Designing a minibinder against a TetR family regulator

The target was a TetR family transcriptional regulator from Ligilactobacillus salivarius.

Target sequence: MKKQQARRKEALGNSLLVLLRKEPLEKITVDQICREAGVHRSTFYRYFTDKFDLLKYSFLTFMVAELDPHDTINSVVTMIGNDKPLFRNVLINNNDVTLMNIITNMLSEQLLQGSKEDTENFTDINWVRNALSTSAVPEMTAKMIAGGVLTVVVDWVEQNFQTPEGELIDFFRNFMP

Starting binder sequence: MDHLFLSEEEIEELKEEARKSGDKDALDSEIARRLKRGAEELDDDDDEEFERGLEAIFDEVFA

Structure prediction before any mutation:
Amino acid sequence: MKKQQARRKEALGNSLLVLLRKEPLEKITVDQICREAGVHRSTFYRYFTDKFDLLKYSFLTFMVAELDPHDTINSVVTMIGNDKPLFRNVLINNNDVTLMNIITNMLSEQLLQGSKEDTENFTDINWVRNALSTSAVPEMTAKMIAGGVLTVVVDWVEQNFQTPEGELIDFFRNFMP
Amino acid sequence: MDHLFLSEEEIEELKEEARKSGDKDALDSEIARRLKRGAEELDDDDDEEFERGLEAIFDEVFA
Repeated sequence: MKKQQARRKEALGNSLLVLLRKEPLEKITVDQICREAGVHRSTFYRYFTDKFDLLKYSFLTFMVAELDPHDTINSVVTMIGNDKPLFRNVLINNNDVTLMNIITNMLSEQLLQGSKEDTENFTDINWVRNALSTSAVPEMTAKMIAGGVLTVVVDWVEQNFQTPEGELIDFFRNFMP
Repeated sequence: MDHLFLSEEEIEELKEEARKSGDKDALDSEIARRLKRGAEELDDDDDEEFERGLEAIFDEVFA
């Protein structure tokens, strides 16, 4: 039973990623996702409220889970650079401000989770770890870092990835002492 | 079974919204939300009953 639920959720999540390589999220419908996944619309709504809920699941399940916790920024930058059509269609080819809020909140939550669980996804970035561990307001600190990081990444995507990945990675690693 | 049922008044409201050619995904999501609310009131049923009920409502609303 739980194996079947996991397979259906993963099929829907993978189908969204397939479609995102072809068109912007705002142009993708739930019917298209379900057709790609081979499931009924009712199955989609059993598990997900809307396509934004599914997007969050897909990123957490297929992208965040694959990050190297000992080199998180390299993993993220490399992942984006290896899937440029998908990240254009999520980050820049939409008019929906709600989507950027969802992505910012996801990144913020990942930063907070890492700082509380000892070793997770940013231990290789001293200034991030230090800012979160010493902050009296860690939730606000994580949101500020996430917003700044995302803004720089969006600019990189908008310039058609002209800044070399190594330069961007070095910037994030060395932003502050 | 009755815990998954929308009233005739609710179904007619949803049919009228469907005729207005609105955002179909938003209407689908609202229908599913209403059906989940009913299921929570009556204890959990299996996934198949929810999906069958939702499919029946989709078929009627969007016919």

All structures were modelled, and every effect on binding was predicted from them rather than measured.

The first candidate was F50->W/E51->Y, in the binder's third helix. F50 lay against target R46, while E51 formed a salt bridge with target R8, hydrogen bonded to target T43 and touched target S42 and R46. The pair was predicted to be severely damaging, and no reliable binding mode emerged. Lost charge or added bulk could have been responsible.

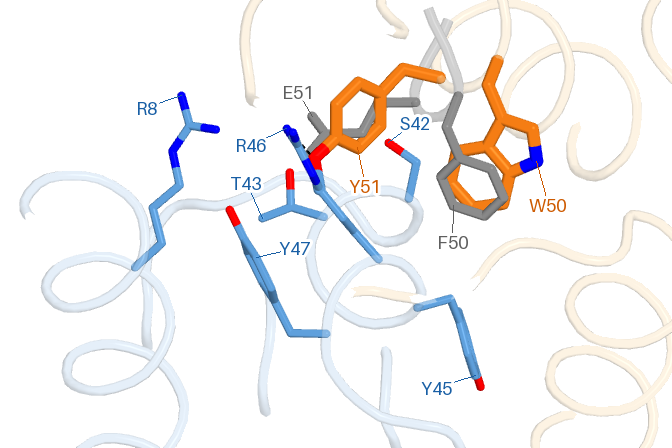
F50->W/E51->Y near target R8, S42, T43 and R46, with old side chains gray, new ones orange and target residues blue. Only one of the repeated predictions is pictured each time, with dashes for its possible hydrogen bonds; the description keeps to bonds found in a majority of the models.

E51->M alone replaced the partner of target R8 with a flexible, nonpolar side chain. It underperformed the starting design in silico and could not be placed on the target with confidence. The salt bridge probably helped anchor this version of the binder.

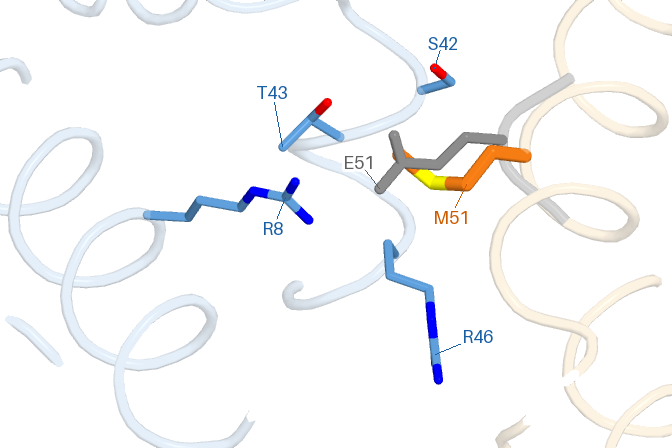
E51->M beside target R8, S42, T43 and R46.

A56->E added a charge at a third-helix position with no stable target contact. It was predicted to be tolerated, without benefit, and was not kept. The glutamate found no lasting partner either.

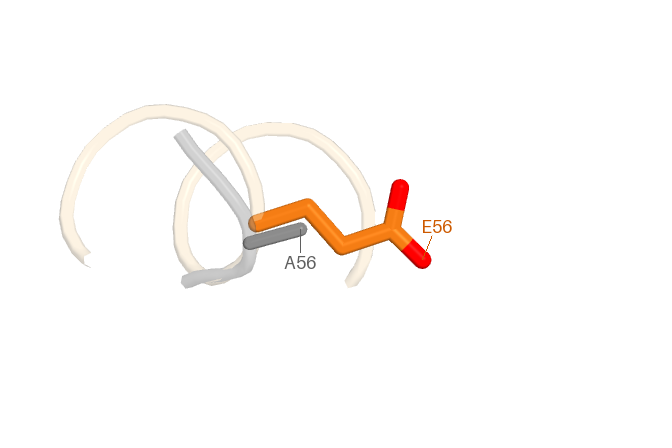
A56->E, with no target residue close enough to show.

E51->Q preserved the shape of the glutamate that paired with target R8 but removed its charge. The modelled interaction got much weaker, with no dependable pose. An amide can hydrogen bond but cannot form a salt bridge, which again suggested that the starting design relied on this charge.

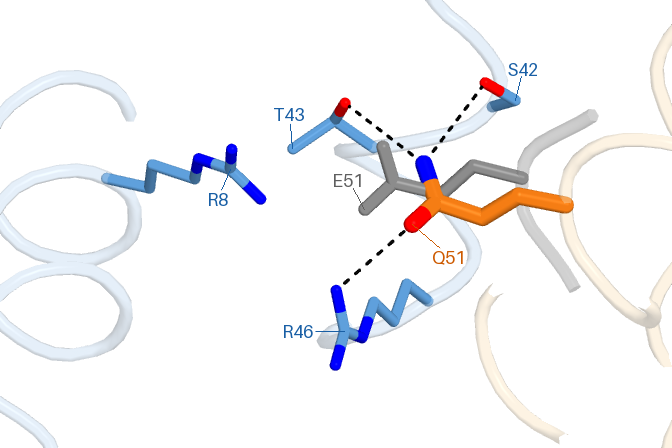
E51->Q beside target R8, S42, T43 and R46.

L35->V shortened a second-helix residue that had no consistent contact with the target. It was computed to be favorable and entered the working design. Valine also stayed off the interface, but binder K36 traded packing against target R46 for a hydrogen bond to its backbone. Binder F50 gained contact with target Y45, while binder D25 lost a backbone hydrogen bond to that tyrosine. The helices may have settled differently around the smaller residue.

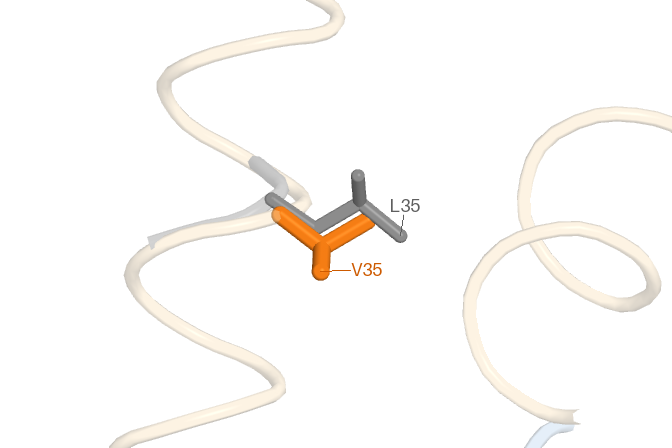
L35->V, with no target residue in range.

E51->M/F62->Y came next. E51 now formed salt bridges with target R8 and R46, whereas F62 only grazed target R41. The candidate outperformed the working design in silico, and both changes were carried forward. M51 rested against target S42 and T43, with a backbone hydrogen bond to the serine, and Y62 remained peripheral. Binder E48 picked up target R8, binder D47 hydrogen bonded to target Y47, and binder S29 met target Y45. E48 may have made the charge at 51 dispensable, although the parts played by V35 and Y62 in accommodating methionine could not be separated.

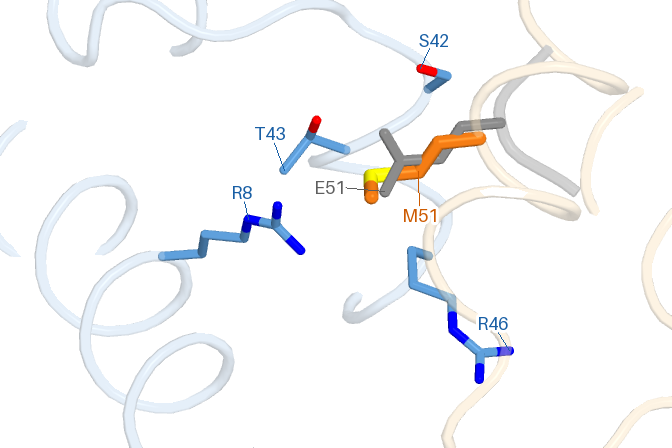
E51->M with target R8, S42, T43 and R46 around it.

F5->Y/E40->A altered two binder loop residues, neither in steady contact with the target. Predicted binding was essentially unchanged, and the pair was set aside. Both new residues stayed off the interface, and binder S29 lost its contact with target Y45 at no evident cost.

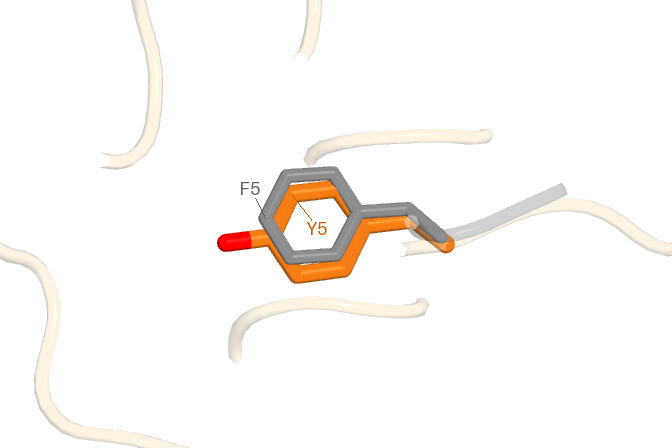
F5->Y, with no target residue near enough to draw.

D46->L made a binder loop residue hydrophobic where the aspartate had no regular target partner. It was predicted to diminish binding sharply. Leucine had no partner either, but three polar links disappeared: binder K36 to the target Y45 backbone, binder D47 to target Y47, and binder E48 to target R8. Aspartate often caps the start of a helix, so binder D46 may have held the third helix in position.

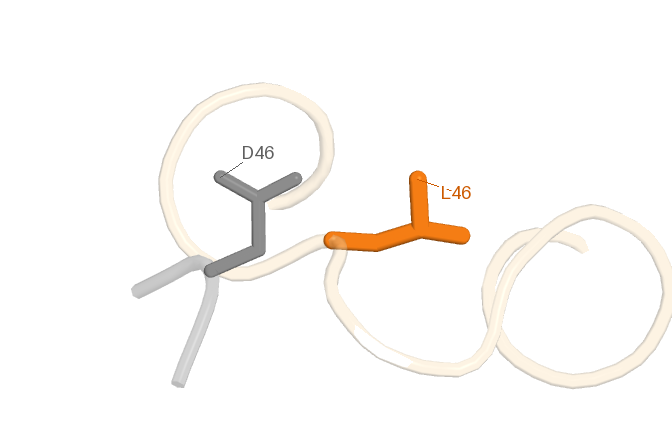
Binder D46->L, with no target residue in range.

D43->G/M51->E changed a loop residue that brushed target R46 and the methionine lying on target S42 and T43. The result was computed to be neutral and was not adopted. G43 made no stable contact. E51 recovered its bonds to target R8 and T43 as binder E48 lost its salt bridge, suggesting that the two glutamates were alternative partners for one arginine.

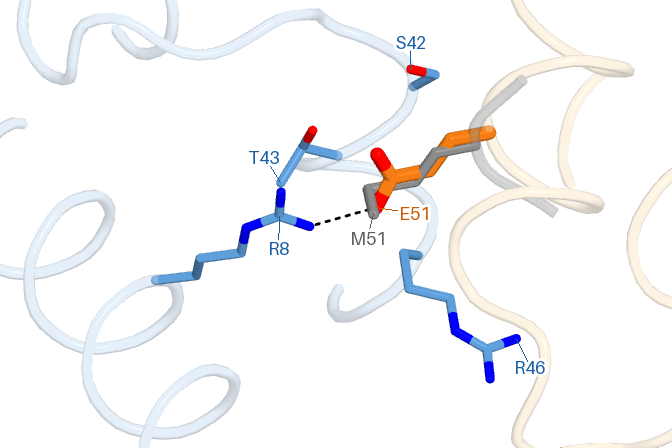
M51->E beside target R8, S42, T43 and R46.

A32->N enlarged the second-helix alanine that sat against target Y45. It was computed to be strongly unfavorable. Asparagine still touched the tyrosine and even hydrogen bonded to its backbone, but binder S29 lost contact with it. The new bond probably could not repay the cost of fitting a larger, polar group into a tight space.

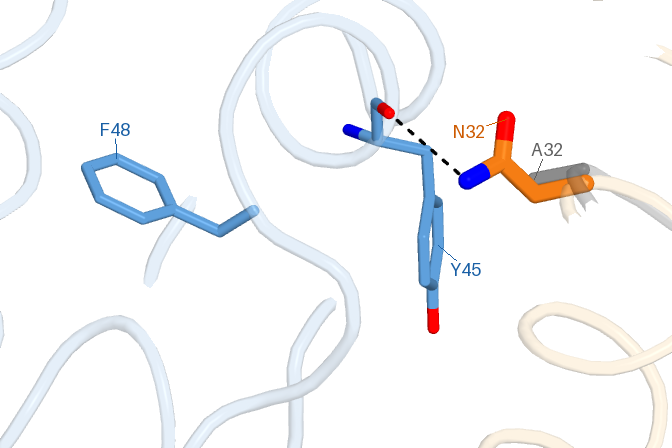
A32->N beside target Y45 and F48.

In K36->R/D45->T, the lysine had bonded to the target Y45 backbone and leaned on target R46, while the loop aspartate scarcely reached target M1. The pair was predicted to be tolerated but offered no gain, so the working design stood. Binder R36 kept the hydrogen bond without the packing, and binder T45 skimmed target R46. Either long, basic side chain could apparently supply that bond.

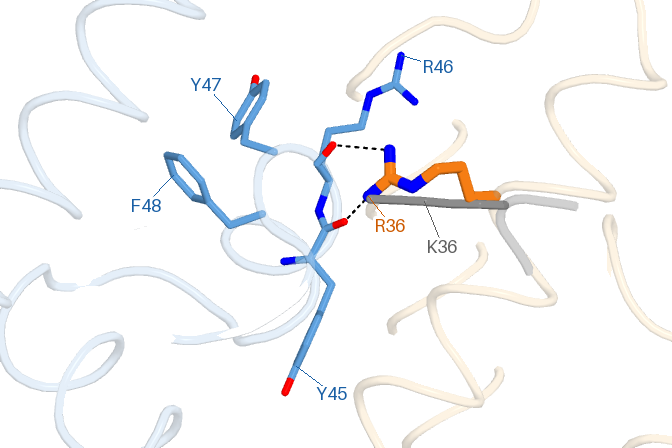
K36->R near target Y45, R46, Y47 and F48.

K36->N/E55->R/F58->V changed that same lysine, a glutamate touching target H40, and a phenylalanine resting on target R41 and Y45. The candidate underperformed badly in silico and had no trustworthy pose. Shorter reach at 36, reversed charge at 55 and loss of the ring at 58 were all plausible causes.

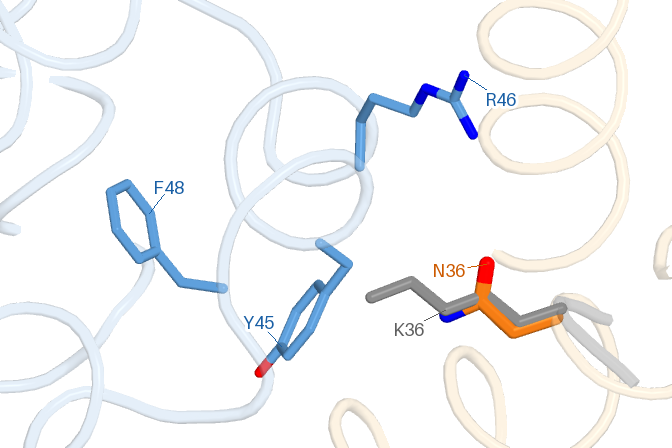
K36->N laid onto the earlier design's pose, near target Y45, R46 and F48.

A32->E/K36->N/D47->E replaced both the alanine and the lysine contacting target Y45, along with an aspartate that formed a salt bridge with target R46 and a hydrogen bond with target Y47. The modelled interaction got far weaker. Binder E47 retained both bonds and E32 gained a salt bridge to target R46, but N36 lost the backbone hydrogen bond. Farther away, binder D25 left target T29 and V30 for target R41 and Y45, and binder K24 lost its salt bridge to target D31. The second helix seemed to have shifted, though no single change could be blamed.

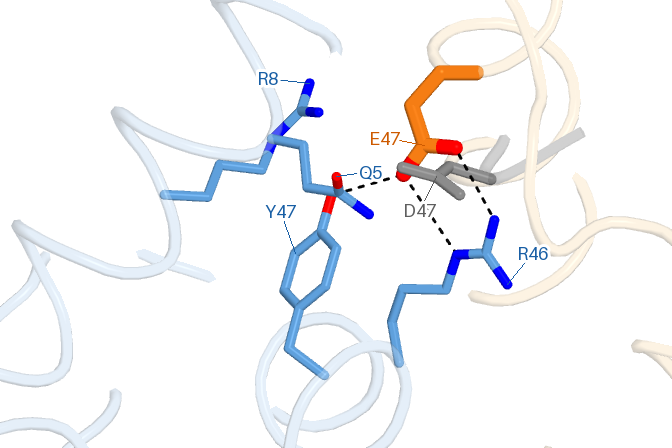
Binder D47->E near target Q5, R8, R46 and Y47.

L54->M/E55->R altered neighbors that touched target S42 and H40, respectively. It was predicted to be highly damaging. Both contacts survived, and M54 also reached target Y45 while binder S29 lost it. These contacts did little to explain the drop, although placing arginine near an arginine-rich target surface may have been costly.

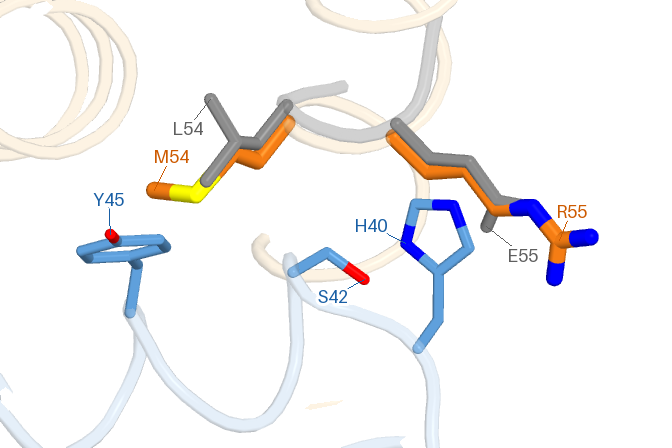
L54->M/E55->R beside target H40, S42 and Y45.

D25->E/M51->L involved an aspartate that touched target T29 and V30 and bonded to the latter's backbone, plus the methionine on target S42 and T43. It was computed to be unfavorable. E25 kept the aspartate's contacts, while L51 exchanged target T43 for target R46, against which binder D47 stopped packing. Branched leucine may have fitted less well, but the longer acid could also have contributed.

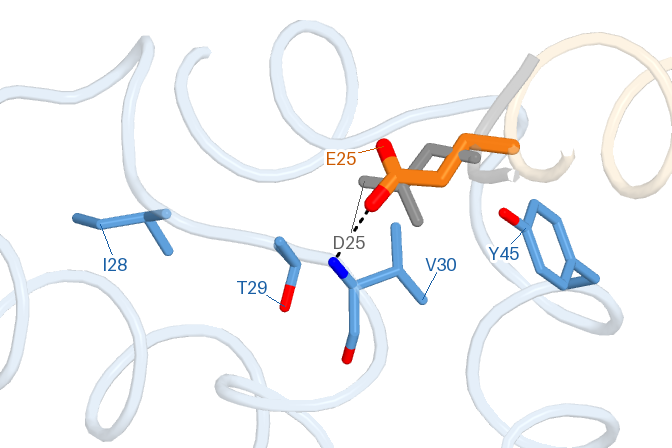
D25->E near target I28, T29, V30 and Y45.

F50->Y added a hydroxyl to the ring lying against target R46. It was predicted to diminish binding. Tyrosine kept that contact, but target Y45 lost both its packing with binder S29 and its backbone bond to binder K36. Making room for the polar group may have disturbed the neighboring helix.

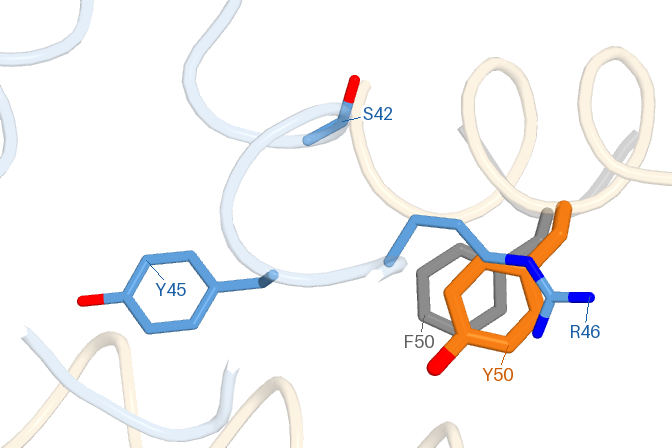
F50->Y beside target S42, Y45 and R46.

E9->D/L27->M/G53->A changed one residue in each binder helix, none with a persistent target contact. It was predicted to boost binding and became the working design. The new residues also stayed off the interface, so direct contacts did not explain the gain. Alanine favors a helix more than glycine does and might have steadied the third helix, but its effect was not isolated.

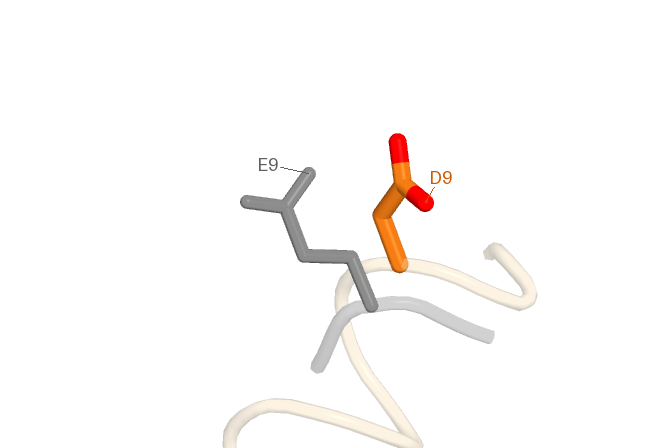
E9->D, with no target residue close enough to show.

A32->V/D47->L replaced the alanine on target Y45 and an aspartate that now engaged target R8, R46 and Y47. The candidate greatly underperformed in silico. V32 still touched target Y45, but binder D25 and S29 lost their links to it, and binder L47 held no stable contact. Loss of the acid's polar network was a likely cause, possibly compounded by crowding from valine.

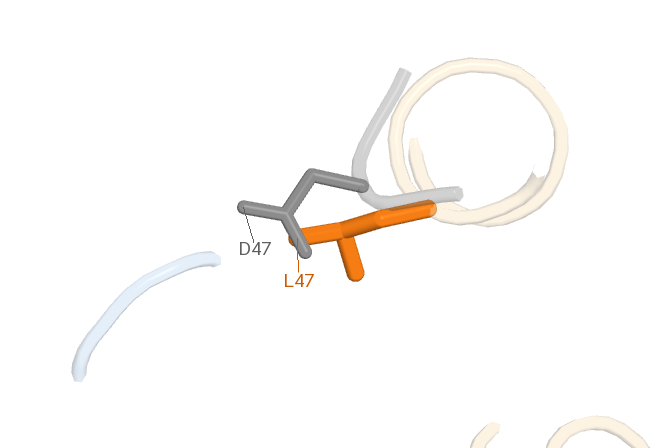
Binder D47->L, with the old binder laid onto the new pose and no target residue in range.

F58->D put a small acid in place of the ring covering target R41 and Y45. It was predicted to be very damaging, and no convincing complex formed. Although aspartate could in principle pair with arginine, this site appeared to need a broad, nonpolar surface.

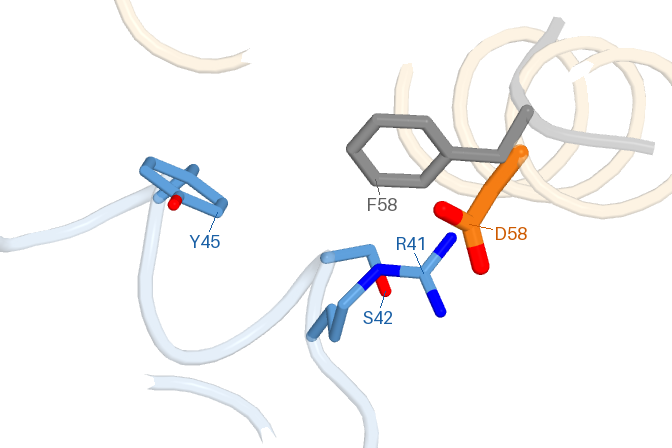
F58->D laid onto the earlier design's pose, near target R41, S42 and Y45.

The best design overall carried E9->D/L27->M/L35->V/E51->M/G53->A/F62->Y. It far outperformed the starting design in silico, and its interface was modelled with confidence.

Final binder sequence: MDHLFLSEDEIEELKEEARKSGDKDAMDSEIARRVKRGAEELDDDDDEEFMRALEAIFDEVYA

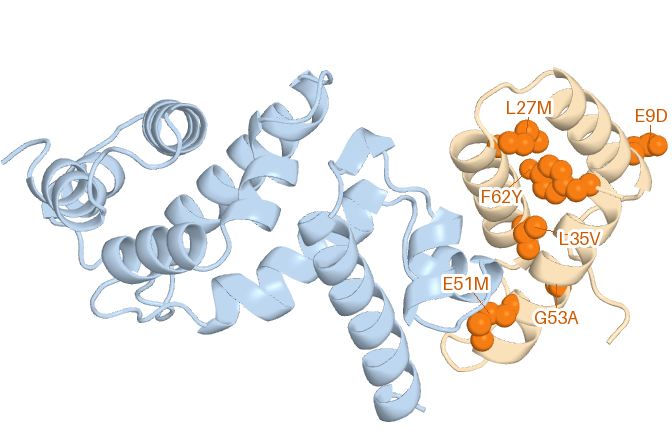
The final complex, with the target pale blue, the binder pale orange and side chains that differ from the start as orange spheres.

The predictions favored a binder that surrounded target Y45 closely and offered acids to the nearby arginines. On the binder's second helix, that meant a small alanine at 32 against the tyrosine and a long hydrogen bond donor, lysine or arginine, at 36. Binder D25 held the target V30 backbone, binder D28 paired with target R41 and binder S29 bonded to the target T49 backbone, though none was changed alone.

On the third helix, the predictions favored aspartate at 47 for target R8, R46 and Y47, phenylalanine at 50 against target R46, and phenylalanine at 58 across target R41 and Y45. Binder position 51 accepted glutamate, or methionine when binder E48 paired with target R8, while binder L54 and E55 covered target S42. Away from the interface, valine at binder position 35 and aspartate at 46 were preferred to leucine.

The changes to avoid, by these predictions, were replacing either interface phenylalanine, enlarging position 32 and leaving target R8 without an acidic partner. Arginine at 55 and leucine at 47 were also suspect, although they appeared only alongside other changes. An extra hydrogen bond or salt bridge did not improve predicted binding when it came with an enlarged residue against target Y45.